Side-chain replacements in a minibinder against a YbaK domain

The target was a YbaK/aminoacyl-tRNA synthetase-associated domain-containing protein from Nocardiaceae.

Target sequence: MNELHEQVAAALEEFRLPIVIHDHSSFELPVLSPNDVSRTLGISLGRITKSVLLQQQSGTRFVLAVCPIDRRIDMASISRHLGLGRLEVAVEASVSKKCGYQRLGVSPLGLPRDVVVVIDTSLMAYPTVVVGGGNVGIEVELSPWDLAEACNAQIVEITDG

Starting binder, 63 residues, and the initial reference: ELIILTEKEKKRIEEKMLETLFKEKGVDPDSPGFDIEKFYRKYAPEFIELYRKFVAEILEEKQ

A model of the two together, with the target as the first chain:
């Protein structure tokens, strides 16, 4: 049985967000890919997200980008929108140190206030989306509007789609 | 404490949202040209209000 990371739980409580918890160990079939989550939940891949920590190549700023799992992040678009210069994917050690999460368990919830969260515009069209629960094997389904508010997120077109 | 909805409650909320908008907008979801993804995009603002309304109703029922 997997549990939400304490940072994620604290953020959800602080903002009083209604959620559905998805513990992959409770699924009837093993989760080997995002398609397995999509099939089990009966929702499109476009509602299942990935959260990628980015960092400035020549600075100290971090950005957490949230987008559909099946799309590519356009780092140039994010950099241009935020005015942060060149960005790169943060290494595992930076993810752990800055966010308190393992890379595979990253959530946009519960982050330090100096991490800028950007959410891809495509996600805002759905009644709910699925994000990481802060630990491997557990996810949270919630309103993307609630997510954006809780993360103080910017809504930006951040993928090639 | 966390506010947790069950999968059944989430599906009920989503069904009520869609039923409400299908009726209001005169949309036939069984038509060959219907695309749920485009429908979500077109009526996203209305979904915000309906989602909040129906979540509140479910939570009141649980008291």
């Amino acid at each position: 049985m997997n549990e939400l990371h304490e940072q994620v739980a604290a953020a959800l409580e602080e903002f009083r967000l209604p959620i559905v918890i998805h513990d992959h160990s409770s699924f009837e079939l093993p989760v080997l890919s995002p398609n397995d989550v999509s099939r089990t939940l009966g929702i499109s891949l476009g509602r299942i997200t990935k959260s990628v920590l980015l960092q400035q190549q020549s600075g100290t700023r971090f950005v957490l980008a949230v987008c559909p799992i099946d799309r590519r992040i356009d780092m140039a678009s994010i950099s241009r929108h935020l005015g942060l210069g060149r960005l790169e994917v943060a290494v595992e050690a930076s993810v752990s140190k800055k966010c308190g999460y393992q890379r595979l368990g990253v959530s946009p919830l519960g982050l330090p206030r100096d991490v800028v969260v950007v959410i891809d515009t495509s996600l805002m069209a759905y009644p709910t989306v699925v994000v990481g629960g802060g630990n491997v094997g557990i996810e949270v389904e919630l309103s993307p509007w609630d997510l954006a508010e809780a993360c103080n997120a910017q809504i930006v077109e951040i993928t090639d789609g | 404490e966390l506010i947790i909805l069950t999968e059944k409650e989430k599906k009920r909320i989503e069904e009520k949202m869609l039923e409400t908008l299908f009726k209001e907008k005169g949309v036939d979801p069984d038509s060959p040209g219907f695309d749920i993804e485009k429908f979500y995009r077109k009526y996203a603002p209305e979904f915000i209000e309906l989602y909040r309304k129906f979540v509140a109703e479910i939570l009141e029922e649980k008291q």

All structures and binding outcomes described here were predicted computationally rather than measured.

The first candidate carried V55F in the binder's second helix, where valine rested against P18 of the target. Its predicted binding fell far below that of the reference. Phenylalanine still met P18 but found no additional partner, which suggested that the site had too little room for an aromatic ring.

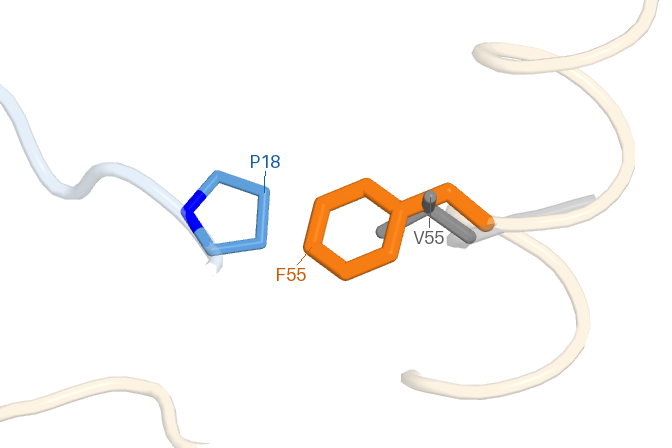
V55F beside target P18, with the old side chain in gray, the new one in orange and target residues in blue. Only one of the repeated predictions is pictured each time, with dashes for its possible hydrogen bonds; the discussion ignores those that don't recur across predictions.

Y40W replaced a second-helix tyrosine that lay against target Y126 and P127. This binder was predicted to stick about as well as the reference. Tryptophan kept only the P127 contact, while the binder's F47 now reached both target residues, perhaps making up the difference.

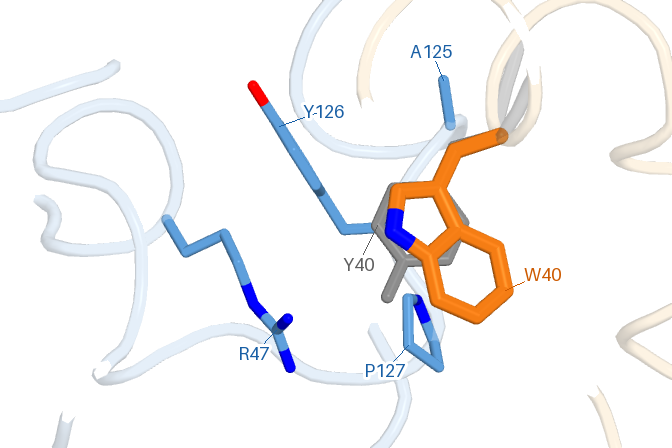
Y40W with target A125, Y126 and P127.

E1K reversed the charge of the binder's N-terminal residue, a glutamate close to the similarly charged E13 of the target. The computed outcome for engagement was essentially no change. Position 1 now shared a hydrogen bond with E13 through the backbone. The original repulsion had probably cost little at a chain end that could move away.

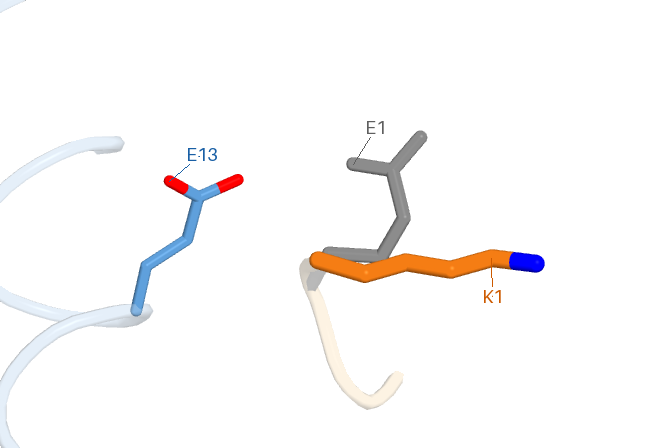
E1K near target E13.

L5A shortened a leucine in the binder's strand, at a position joined to target I19 by a hydrogen bond between the two backbones. The variant greatly underperformed the reference in predicted binding, and the complex could no longer be modelled with confidence. Alanine offers the same backbone groups, so the leucine side chain may have been needed to hold the strand in place for pairing.

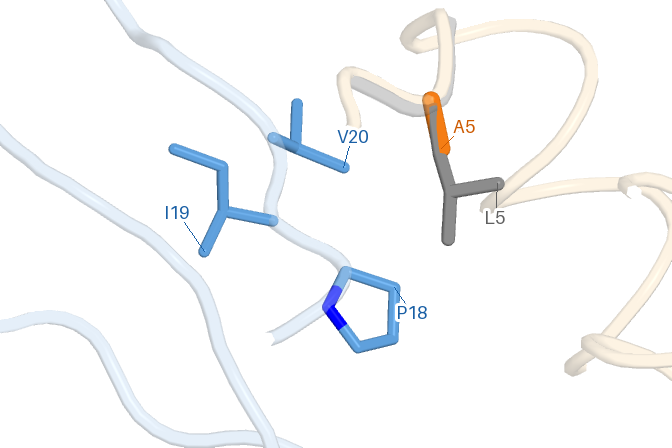
L5A alongside target P18, I19 and V20.

E1Q exchanged the terminal glutamate near target E13 for its neutral amide. The binder bearing it was expected to hold the target about as well as the reference. Glutamine only grazed E13, and removing the charge appeared to matter as little as reversing it.

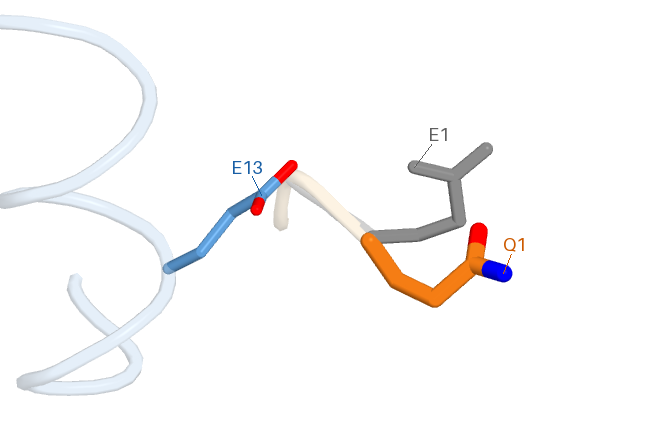
E1Q near target E13.

I3Y altered a strand residue that leaned on target R16 and P18 and paired through its backbone with target I19. The predicted outcome was a loss of engagement. Tyrosine preserved the backbone bond and the R16 contact but no longer touched P18. The compact, branched isoleucine probably fitted against the proline in a way the longer ring could not.

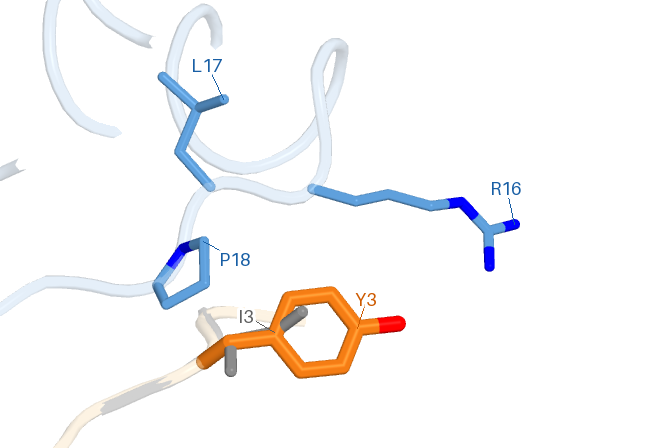
I3Y with target R16, L17 and P18.

E7V replaced a glutamate in the binder's first helix that sat near another acid, E141 of the target. The variant outperformed the reference in predicted binding and became the new reference. Valine made only glancing contact with target V20 and H22, so relief of charge repulsion was a likelier cause than new packing. Elsewhere, binder Y51 shifted from target S143 to P127, and binder R41 lost contact with target A125.

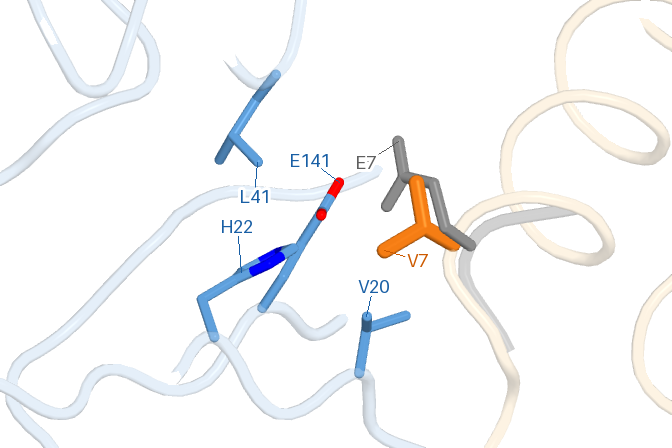
E7V among target V20, H22 and E141.

On this E7V background, T20V changed a first-helix threonine that had no persistent contact with the target. The binder was predicted to attach about as well as the reference. Valine likewise stayed clear of the interface, where exchanging a hydroxyl for a methyl group presumably went unnoticed.

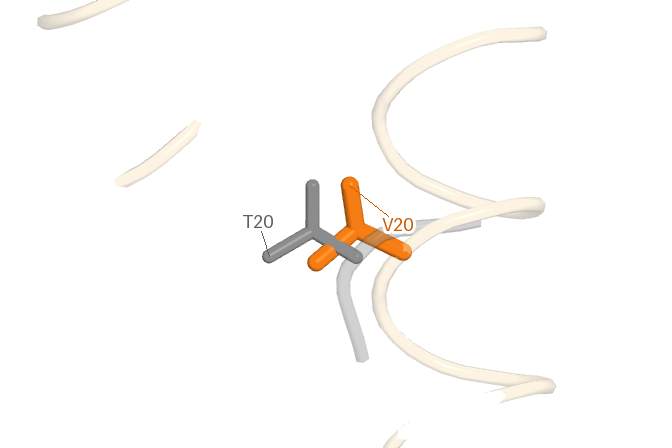
T20V, with no target residue near enough to be shown.

L2M replaced the leucine in the binder's N-terminal loop that nestled against A9, L12 and E13 of a target helix. Modelled engagement remained about the same. Methionine retained these partners and also reached target L4. A flexible hydrophobic chain seemed an adequate substitute, although its added reach brought no evident benefit.

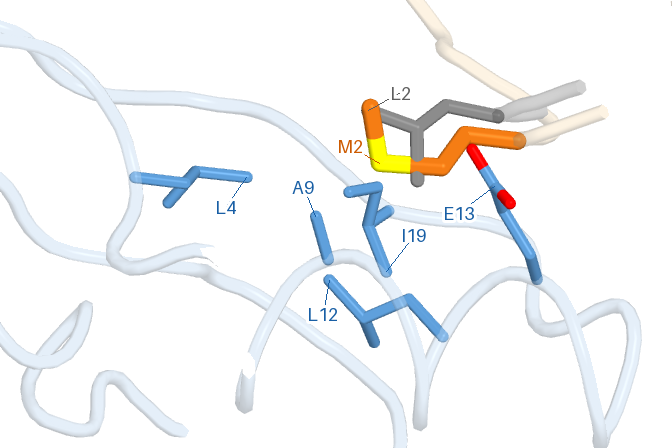
L2M with target L4, A9, L12 and E13.

L2F put an aromatic ring in place of that same leucine against target A9, L12 and E13. Predicted binding fell short of the reference. Phenylalanine kept those contacts and added target I19, so the decline did not come from lost partners. Since methionine had been tolerated, the rigid, broad ring probably suited the site less well than a pliable chain.

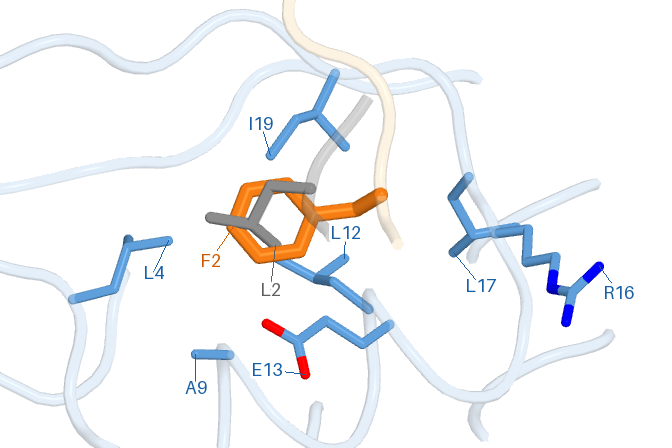
L2F with target A9, L12, E13 and I19.

E1R returned to the terminal glutamate, which in the current reference only brushed target E13. The binder bearing arginine was expected to stick about as well as the reference. It made similarly faint contact with E13, while binder R41 regained target A125. With lysine, glutamine and arginine all equivalent to glutamate, this side chain appeared to contribute little.

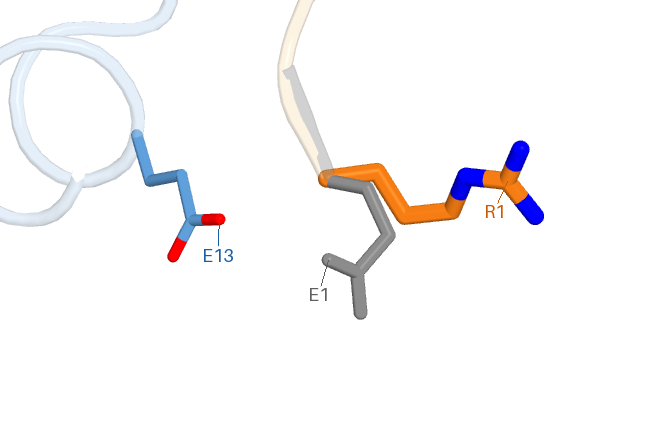
E1R near target E13.

R52L replaced a second-helix arginine at the fringe of target W145. The predicted effect on engagement was negligible. Leucine formed no lasting contact with the target, implying that the arginine's light touch had been dispensable.

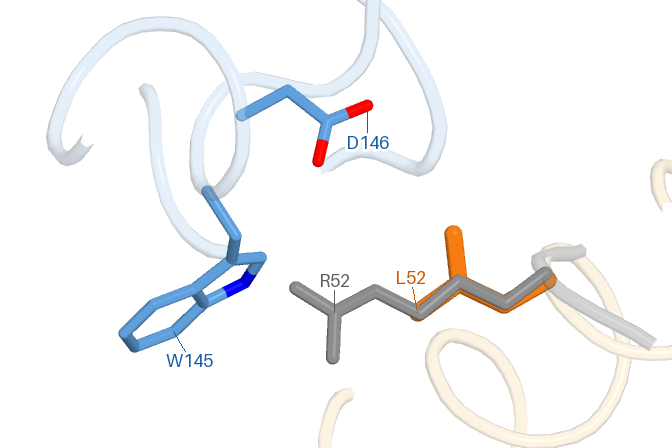
R52L near target W145 and D146.

K11Y changed a first-helix lysine that just reached target L41. The variant's computed binding paralleled that of the reference. Tyrosine lay against L41 and hydrogen-bonded to its backbone, and binder L5 gained contact with target V20. These additions did not register in the outcome, possibly because a bond at the interface edge merely replaces one to water.

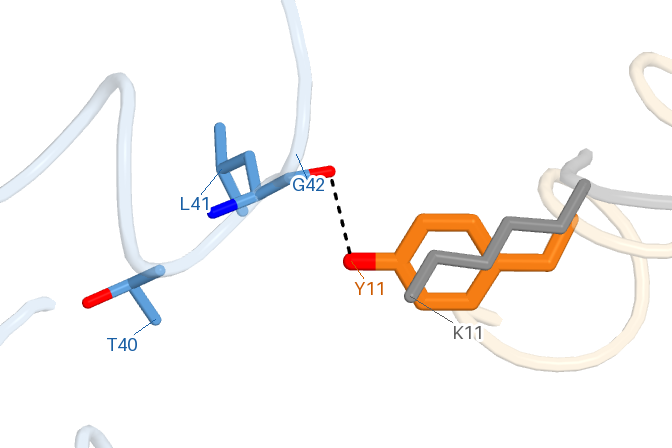
K11Y beside target T40, L41 and G42.

R52M substituted methionine for the arginine that skirted target W145. This binder was predicted to hold on about as well as the reference. Like leucine, methionine made no consistent contact, supporting the view that position 52 lay outside the working interface.

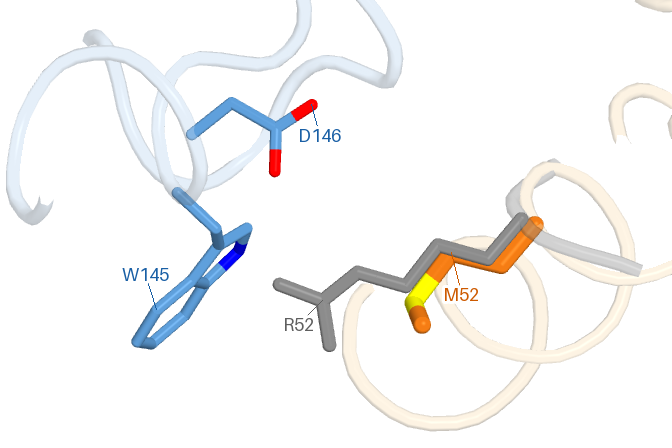
R52M near target W145 and D146.

K10I replaced a first-helix lysine that lay against target V20 and E141 and formed a salt bridge with the latter, while also approaching the positive R47 of the target. Predicted engagement was essentially unchanged. Isoleucine contacted target V20 and T128. Binder K11 gained a hydrogen bond to the backbone of target L41, binder Y51 moved from target P127 to S143, and binder E14 no longer sat close to E141. Hydrophobic contact and reduced repulsion may together have offset the lost salt bridge.

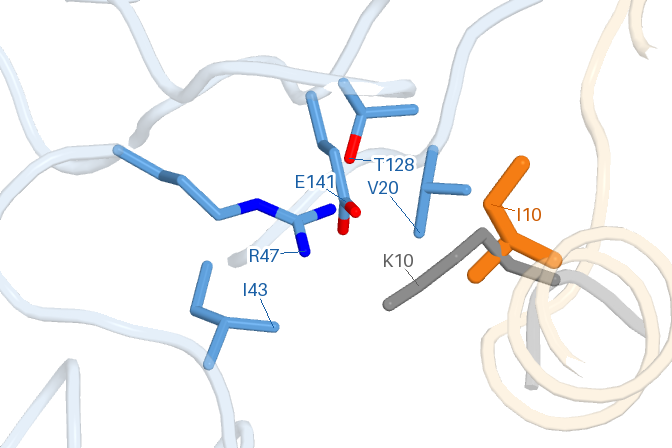
K10I among target V20, R47, T128 and E141.

E37D shortened a second-helix glutamate that hydrogen-bonded to target S44 and Y126 and rested on the tyrosine. The variant outperformed the reference in modelled binding, and E7V/E37D became the reference. Aspartate kept the same interactions, and binder R41 again contacted target A125. The shorter side chain may have made those bonds at a smaller cost in flexibility, or let the helix sit closer, though the contacts alone did not settle the reason.

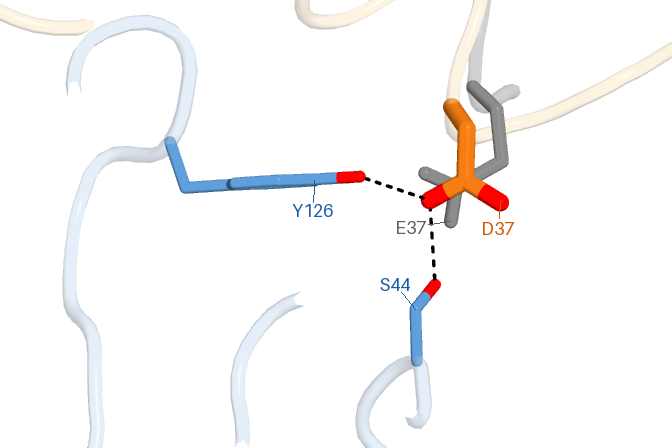
E37D with target S44 and Y126.

E14Y replaced a first-helix glutamate that formed a salt bridge with target R47 and also lay near target E141. The binder bearing it was predicted to stick far worse than the reference. Tyrosine hydrogen-bonded to target R47 and T128, including the T128 backbone, and pressed against both residues and P127. Binder F47 also reached P127, and binder K10 no longer lay close to R47. However, the salt bridge was gone, and binder D37 lost its hydrogen bond and packing with target Y126. The ring probably gained its contacts at the expense of more valuable polar ones.

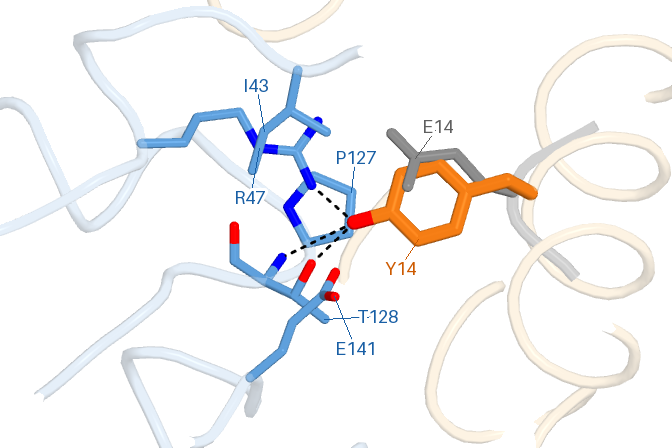
E14Y among target R47, P127, T128 and E141.

The best design overall was E7V/E37D, whose predicted binding was far better than that of the starting binder and whose interface was modelled with confidence.

Final sequence: ELIILTVKEKKRIEEKMLETLFKEKGVDPDSPGFDIDKFYRKYAPEFIELYRKFVAEILEEKQ

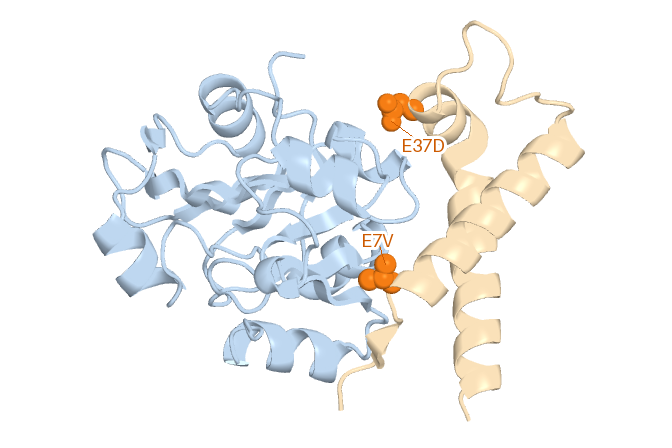
The final complex, with the target in pale blue, the binder in pale orange and the E7V and E37D side chains as orange spheres.

For this target, the predictions favored a binder strand paired with target I19 through the backbones of I3 and L5, with leucine retained at position 5. They also favored aliphatic side chains on the neighboring surface: leucine or methionine at binder position 2 against target A9 and L12, and isoleucine at 3 and valine at 55 against target P18. Aromatic replacements at these three positions, and alanine at 5, were the changes to avoid.

Among the polar sites, the predictions preferred glutamate at binder position 14 to pair with target R47, aspartate at 37 to bond with target S44 and Y126, and an uncharged valine rather than an acid at 7 near target E141. Position 10 accepted lysine or isoleucine against target V20, and position 40 accepted tyrosine or tryptophan against target P127. Binder I4, M17, R41, A44, I48 and Y51 completed the interface but were never varied, while positions 1, 11, 20 and 52 tolerated the replacements tried. Added contacts alone were a poor guide to predicted binding, which benefited instead from removing a like-charge pairing and shortening a side chain that already had suitable partners.